# Side-Chain Substitutions in a Minibinder for a MarR-Family Regulator

The target was a MarR-family transcriptional regulator from Anaerofustis stercorihominis, or possibly one domain of it. Its binding site spanned several helices and adjoining loops, mixing hydrophobic side chains with many acidic ones. All structures and binding effects described here were computed, and none was measured.

Target sequence: MKLPNYDNEHLIFGLFFMLSNKLQVLGDSFYEEITVKQWFVLVVIDTFKEEYPSLSDVAEMVGSSHQNVKQIVNKLTDKGYLQIVRDENDKRRSLIKMTDKCEKLQRDYKEKENEFMTNLFKGTKDEDLKNVVEVFLRLSDNIEEMKNE

Starting sequence of the 94-residue minibinder: GRAEFERRLRQYQRDIRPVSRALWRLRRSGLPAAEKHRRYRRVIRQAERVMATADPRFGVVDQLVLALEWVYARTLALRARMQAERDARARAGR

This is the structural model for those sequences.
Amino acid sequence: MKLPNYDNEHLIFGLFFMLSNKLQVLGDSFYEEITVKQWFVLVVIDTFKEEYPSLSDVAEMVGSSHQNVKQIVNKLTDKGYLQIVRDENDKRRSLIKMTDKCEKLQRDYKEKENEFMTNLFKGTKDEDLKNVVEVFLRLSDNIEEMKNE
Amino acid sequence: GRAEFERRLRQYQRDIRPVSRALWRLRRSGLPAAEKHRRYRRVIRQAERVMATADPRFGVVDQLVLALEWVYARTLALRARMQAERDARARAGR
């Protein structure tokens, strides 16, 4: 691929937003029952395993507002993929648990998800991917430092 | 074969759980920032050891879970280090 003689920082910055939107559109057509945003929230909830998260826990890890995540969690709960349980140690606090229906969804799409990832990264080189990860981690650190200022 | 692959997959899934548990319990702890920083670094190394056993054929969700935990643990370690440095500067400035 031939790149224009241009500032890569601006190209990459623009691509963040464009790729995010393209993946959302493509992924929404992939999961007939849920959107890509809903799917990602389920993945984040799964990172907690038996340490069931609160809404705030999920929002922090997703990197989105509490209200936005609450809407997504409510929709997933309405669809039967999540349930809200009361924290036995703090009854003011609600915890989020994945249901059997959610686990079935994950099993049903496992092969399709693997194929999607293979297709998405087709034609990439491992050396290039490693460099991208390193840059993204630096950008993530910079964002954290900017928040601290 | 298939039996070996399934054993490796089950072991990988089992190895993720202690990483998850350590990360989230530590995040919720009231430990001092410097201690949190040291412990987050241990979680990061534990996650990296599990990542080294990954196979591209393992499911996307299982691999993404570990990747997200590793990235988040790294972010939490950075936050803890910055807080510990602020605490140290405050003590030195008195």

The binder met the target mainly through helices 1 and 3, with a loop leading into the latter. Each mutant was built from and compared with the best design so far, called the template. Substitutions always refer to binder residues.

## Helix 3 and the preceding loop

T75N was predicted to bind far more weakly than the template. In helix 3, T75 had rested against target E144, whereas the mutant yielded no reliable bound structure. Asparagine is more polar and a poor helix former, which may have mattered, but there were no dependable contacts from which to judge.

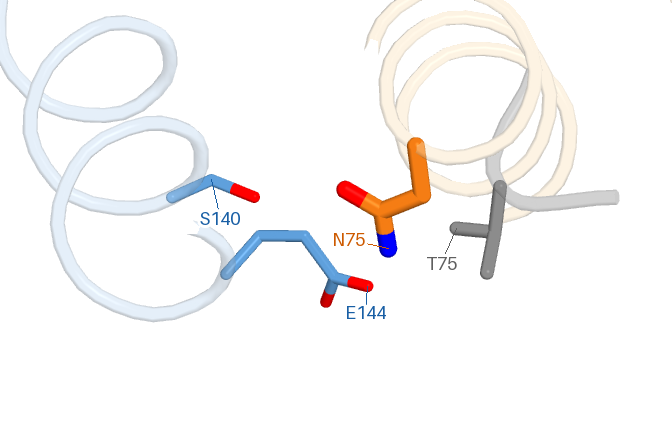
T75N near target S140 and E144, with the old side chain in gray, the new one in orange and target residues in blue. Only one of the repeated predictions is pictured each time, with dashes for its possible hydrogen bonds; the text follows the consensus of the predictions, so the two can differ.

Grafting L78K onto the template improved its predicted grip. L78, further along helix 3, had lain against target D141 and E144. Lysine kept the D141 contact and formed a salt bridge with target E145, although binder R74 lost its bridge to D141. A long, positively charged side chain plausibly suited this acidic patch better than leucine. The mutant became the template.

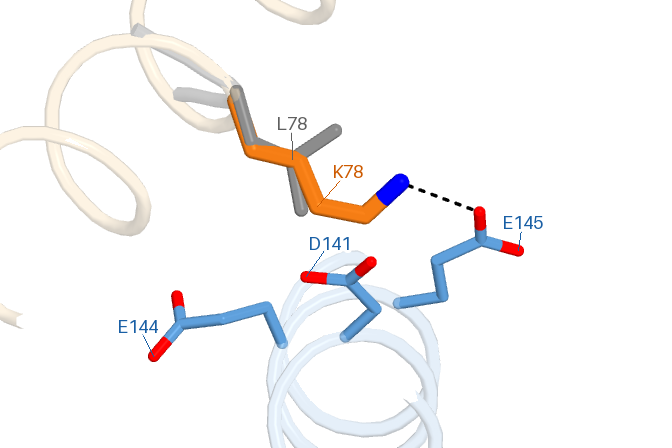
L78K beside target D141, E144 and E145.

Predicted binding under G59P was severely impaired. The loop glycine had only grazed target K110 and N114, and proline made no persistent contact. Elsewhere, binder R57 gained a salt bridge to target E111, while binder S20 and W24 lost their hydrogen bonds to the backbone of target T47. These distant changes suggested that the binder had shifted on this occasion, and the template was retained.

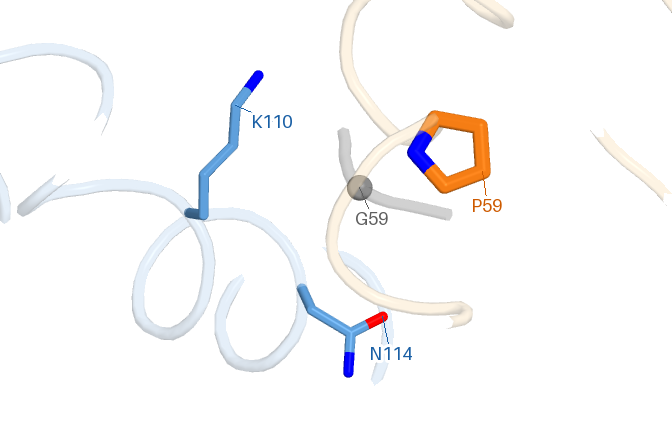
G59P with target K110 and N114.

For G59P+K78L, predicted affinity worsened. Leucine returned to target D141 and E144, giving up the E145 salt bridge. Proline again found no stable partner, and the hydrogen bonds to target T47 were again missing. The decline was smaller than with G59P alone, so the two substitutions did not behave as simple additive penalties.

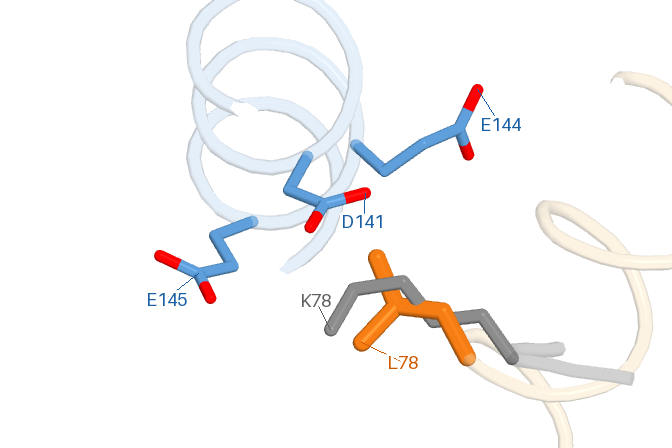
K78L beside target D141, E144 and E145.

With R79E, modelled binding weakened drastically. R79 in helix 3 had formed salt bridges with target E60 and E144, despite the nearby positive charge of target K147. The mutant could not be placed on the target with confidence. Charge reversal probably turned attraction to those glutamates into repulsion.

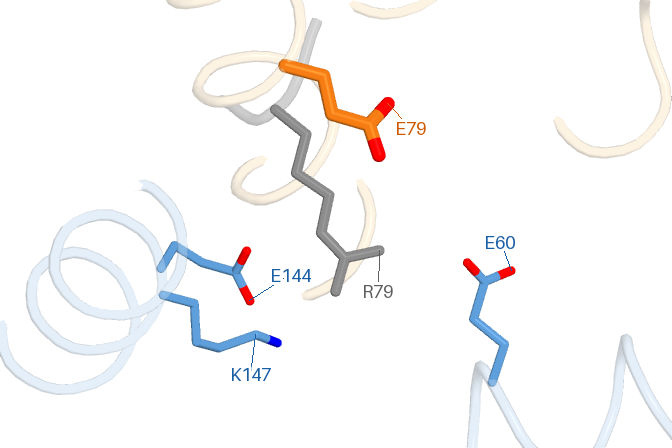
R79E laid onto the earlier design's pose, with target E60, E144 and K147.

## Contacts across the helical face

R27Y+Q46M was a predicted improvement on the template. At position 27 in helix 1, arginine's salt bridge to target E60 gave way to a tyrosine lying against target M61; binder R28 also lost its bridge to target E51. Binder position 46, in helix 2, had no lasting target contact before or after. Aromatic rings pair well with methionine, offering one explanation, but neither substitution was tested alone. Both were carried forward.

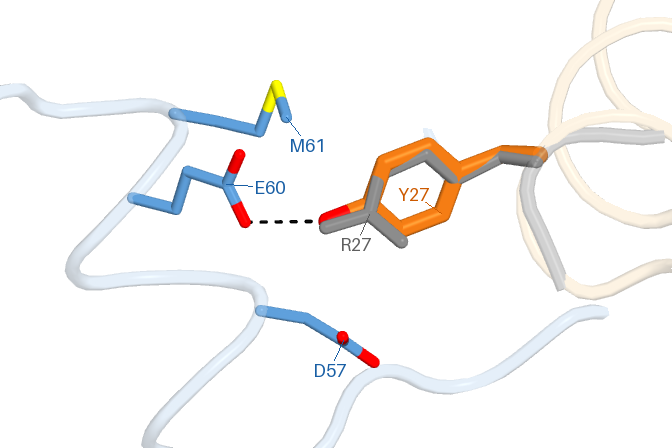
R27Y among target D57, E60 and M61.

Set against this new template, L64V was predicted to be roughly equivalent. L64 in helix 3 had touched target W39 and V43, while the shorter valine reached only V43. Hydrophobic contact with V43 apparently sufficed, but with no clear gain the substitution was not kept.

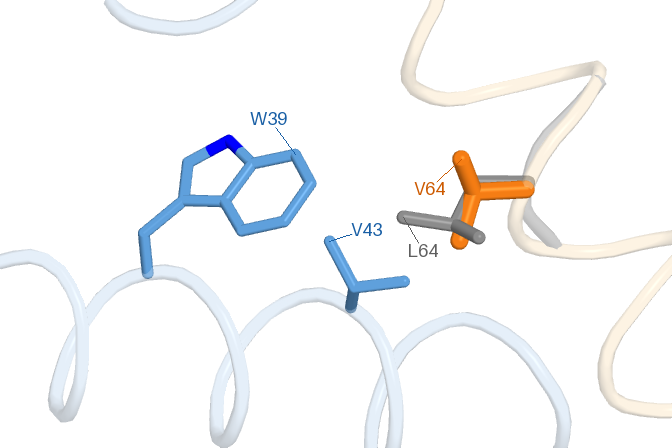
L64V beside target W39 and V43.

Introducing S20K+R25K into helix 1 loosened the modelled grip. S20 had hydrogen-bonded to the backbone of target T47 and touched K49, whereas lysine merely leaned on T47. Binder W24 lost its hydrogen bond to T47 as well. K25 preserved arginine's charge but not its salt bridge with target E51. Either substitution could have caused the decline.

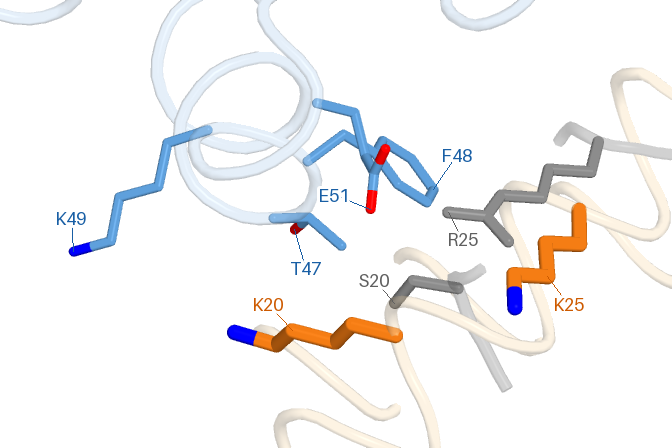
S20K+R25K with target T47, F48, K49 and E51.

Under R57V, computed binding was greatly impaired. The loop arginine had only brushed target K110 and N114, and valine still brushed N114, so local contacts explained little. Further away, binder S20 lost its hydrogen bond to target T47, and binder R17 lost contact with target K49. The branched side chain may have altered the loop and thereby the seating of helix 1.

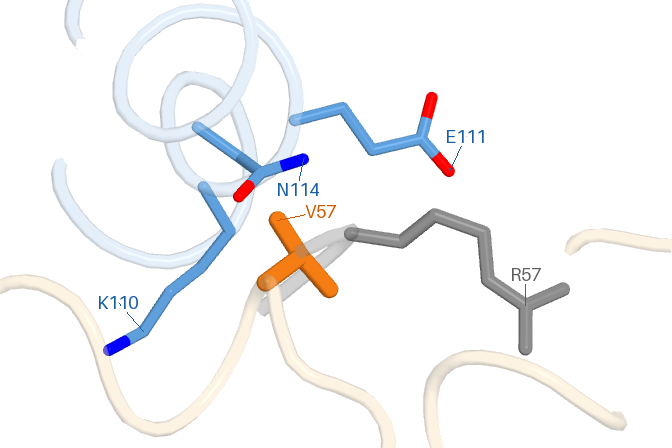
R57V with target K110, E111 and N114, the old binder laid onto the new pose.

G59P+Y72H approximately maintained predicted affinity. Proline now lay against target K110, and the backbone of binder R57 hydrogen-bonded to target N114. In helix 3, histidine touched target E60 and M61 but lacked tyrosine's hydrogen bond to the M61 backbone, and binder Y27 lost its M61 contact. Gains and losses may have cancelled, and the template stood.

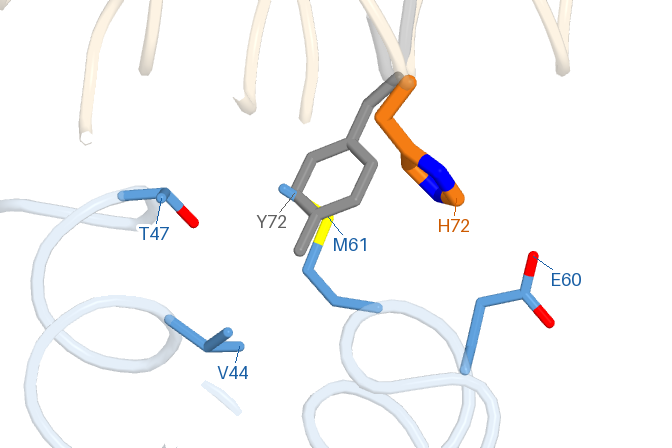
Y72H among target V44, T47, E60 and M61.

With V65I, predicted binding held about steady. Both side chains at this helix 3 position sat against target D46 and T47. Isoleucine's extra carbon was accommodated but found no new partner, and valine was retained.

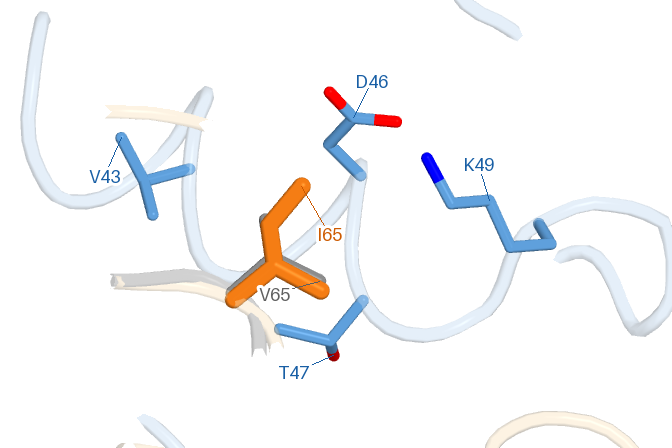
V65I near target V43, D46, T47 and K49.

W24F likewise brought no clear predicted change from the template. Phenylalanine preserved tryptophan's contacts from helix 1 to target T47, F48, E51 and M61, but lacked the ring NH needed to hydrogen-bond to the T47 backbone. Binder R28 regained its salt bridge with target E51. Aromatic packing thus seemed more important here than the hydrogen bond, though tryptophan stayed.

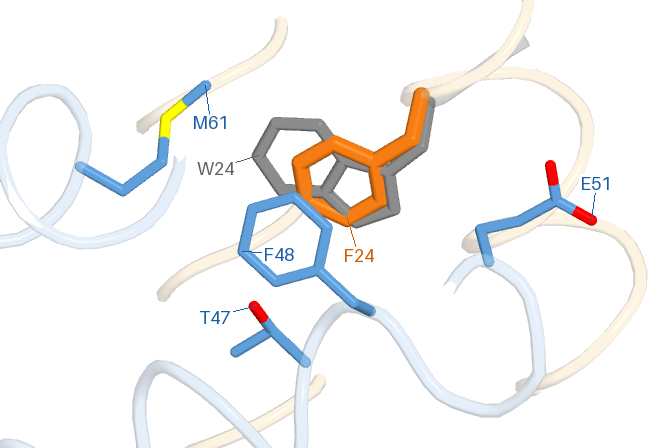
W24F among target T47, F48, E51 and M61.

R25H and the template were computed to be about equivalent. Histidine remained against target E51, replacing arginine's salt bridge with a hydrogen bond. A polar contact without a full positive charge therefore appeared adequate at this helix 1 position. The template was unchanged.

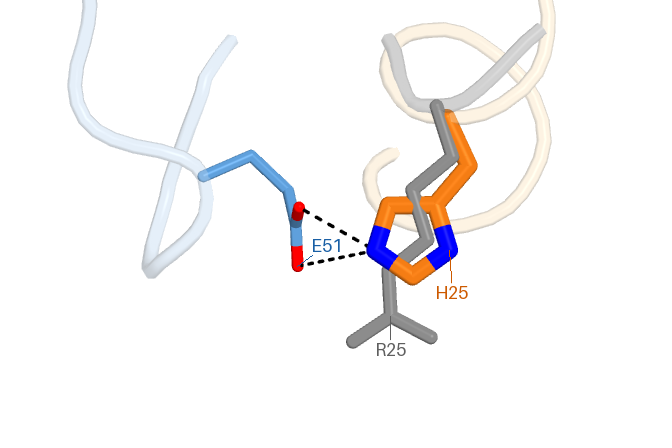
R25H beside target E51.

## The loop, the start of helix 3 and helix 1

Adding F58I+V61L to the template weakened its predicted hold. In the loop, F58 had skimmed target K110 and N114, while isoleucine made no consistent contact. In helix 3, leucine at binder position 61 turned valine's glancing contacts with target W39, Q106 and E113 into closer packing. The added contact did not yield a better design, and the two effects could not be separated.

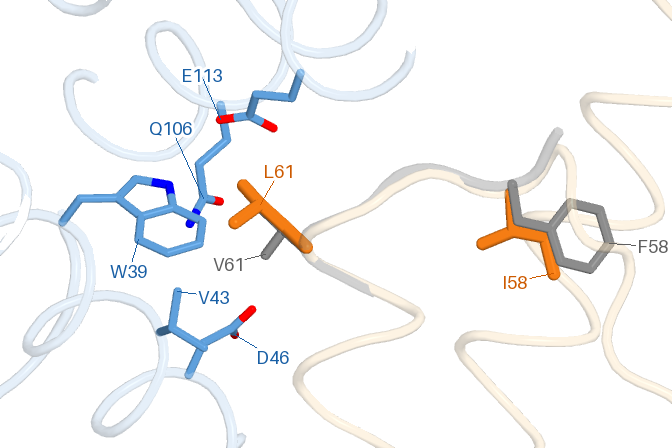
F58I+V61L with target W39, V43, D46, Q106 and E113.

Modelled binding under S20E+R21M was sharply impaired. Glutamate touched target T47 and K49 but, lacking a donor group, could not reproduce serine's hydrogen bond to the T47 backbone. Methionine lost R21's faint contact with target E51. Together the substitutions made helix 1 more negative near target E50 and E51, a plausible liability, although neither was examined separately.

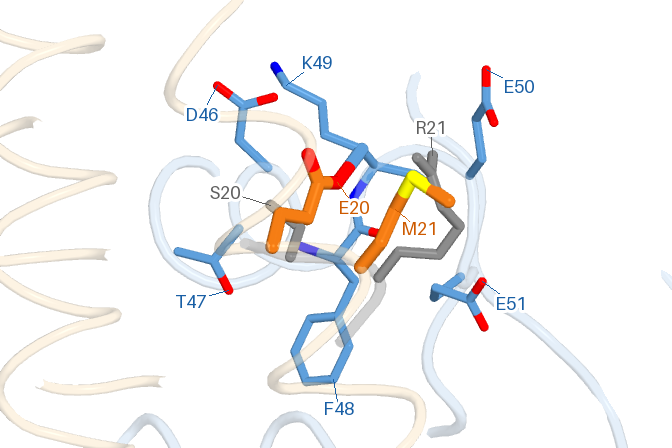
S20E+R21M along target D46, T47, F48, K49, E50 and E51.

When G59P was made alone on the current template, predicted affinity improved. Proline rested against target K110, the backbone of binder R57 hydrogen-bonded to target N114, and binder R28 regained its bridge to target E51. The same substitution had been very damaging before R27Y+Q46M, so proline's backbone restraint seemed to help only in a suitable context. The result also suggested that Y72H had offset this benefit in the earlier pairing. The mutant became the template.

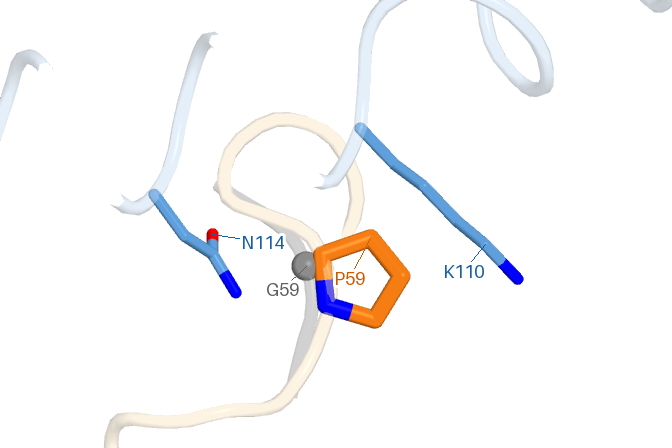
G59P with target K110 and N114.

With S20N+R57N, predicted binding weakened. N20 hydrogen-bonded to the backbone of target F48 as well as T47, and N57 kept the backbone hydrogen bond to target N114. However, binder W24, Y27 and V61 lost contact with target T47, M61 and Q106, respectively. The added hydrogen bond may have come at the cost of packing, but the decline could not be assigned to either substitution.

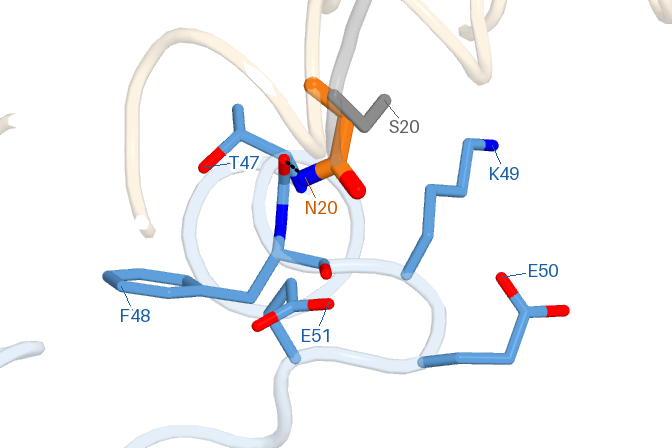
S20N beside target T47, F48, K49, E50 and E51.

V60A was a predicted regression from the template. Binder V60, at the start of helix 3, had nestled against target E113, N114 and M117. Alanine retained the backbone hydrogen bond to N114 but packed only against M117, and binder R57 lost its own bond to N114. A new salt bridge between binder D62 and target K110 did not compensate. Valine's bulk probably helped seat this end of the helix.

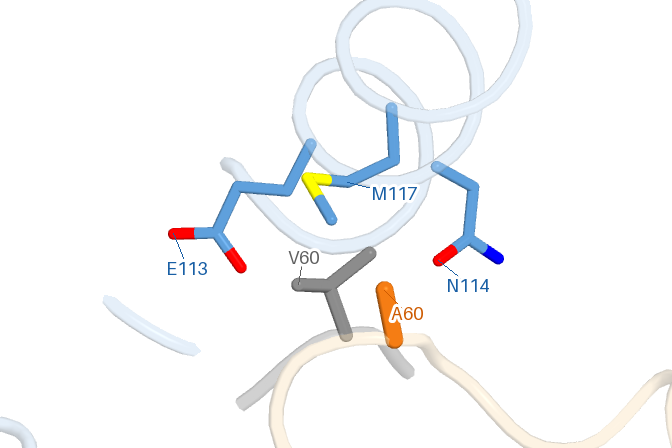
V60A among target E113, N114 and M117.

## The resulting interface

The best design overall carried R27Y+Q46M+G59P+L78K. It was predicted to bind far better than the starting design, with a confidently modelled interface.

Final sequence: GRAEFERRLRQYQRDIRPVSRALWRLYRSGLPAAEKHRRYRRVIRMAERVMATADPRFPVVDQLVLALEWVYARTLAKRARMQAERDARARAGR

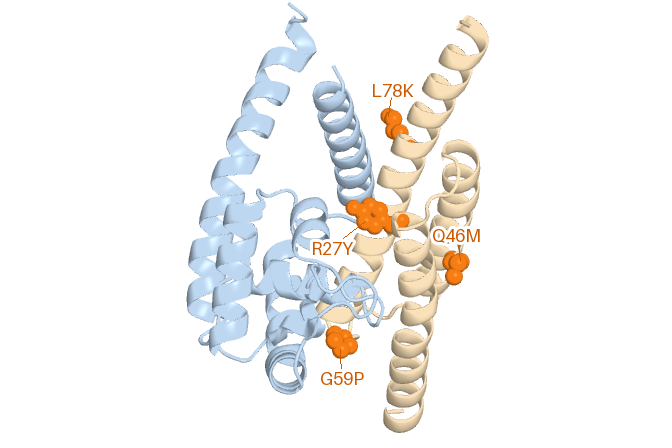
The final complex, with the target in pale blue, the binder in pale orange and side chains that differ from the start as orange spheres.

The predictions favored a hydrophobic center on helix 3. Binder V60 did better than alanine against target E113, N114 and M117, while binder L64, V65 and L68 covered target W39, F40, V43, D46 and T47. Valine at 64 and isoleucine at 65 were tolerated. Further along, the acidic surface favored positive side chains, with binder K78 facing target E145 and binder R79 bridging target E60 and E144. Glutamate at 79 and asparagine at 75 were strongly disfavored.

On helix 1, the predictions favored an aromatic ring at binder position 24 against target T47, F48 and M61, and arginine or histidine at 25 facing target E51. Tyrosine at 27, beside target E60 and M61, was supported only together with Q46M. The small hydrogen-bond donor S20 appeared best left against the target T47 backbone, since every mutant replacing it fared worse, though each carried another substitution.

In the loop, the predictions favored keeping R57 and F58, whose backbones bonded to target N114 in the final model, and avoiding valine at 57. Proline at 59, against target K110, was favored only once R27Y+Q46M was present.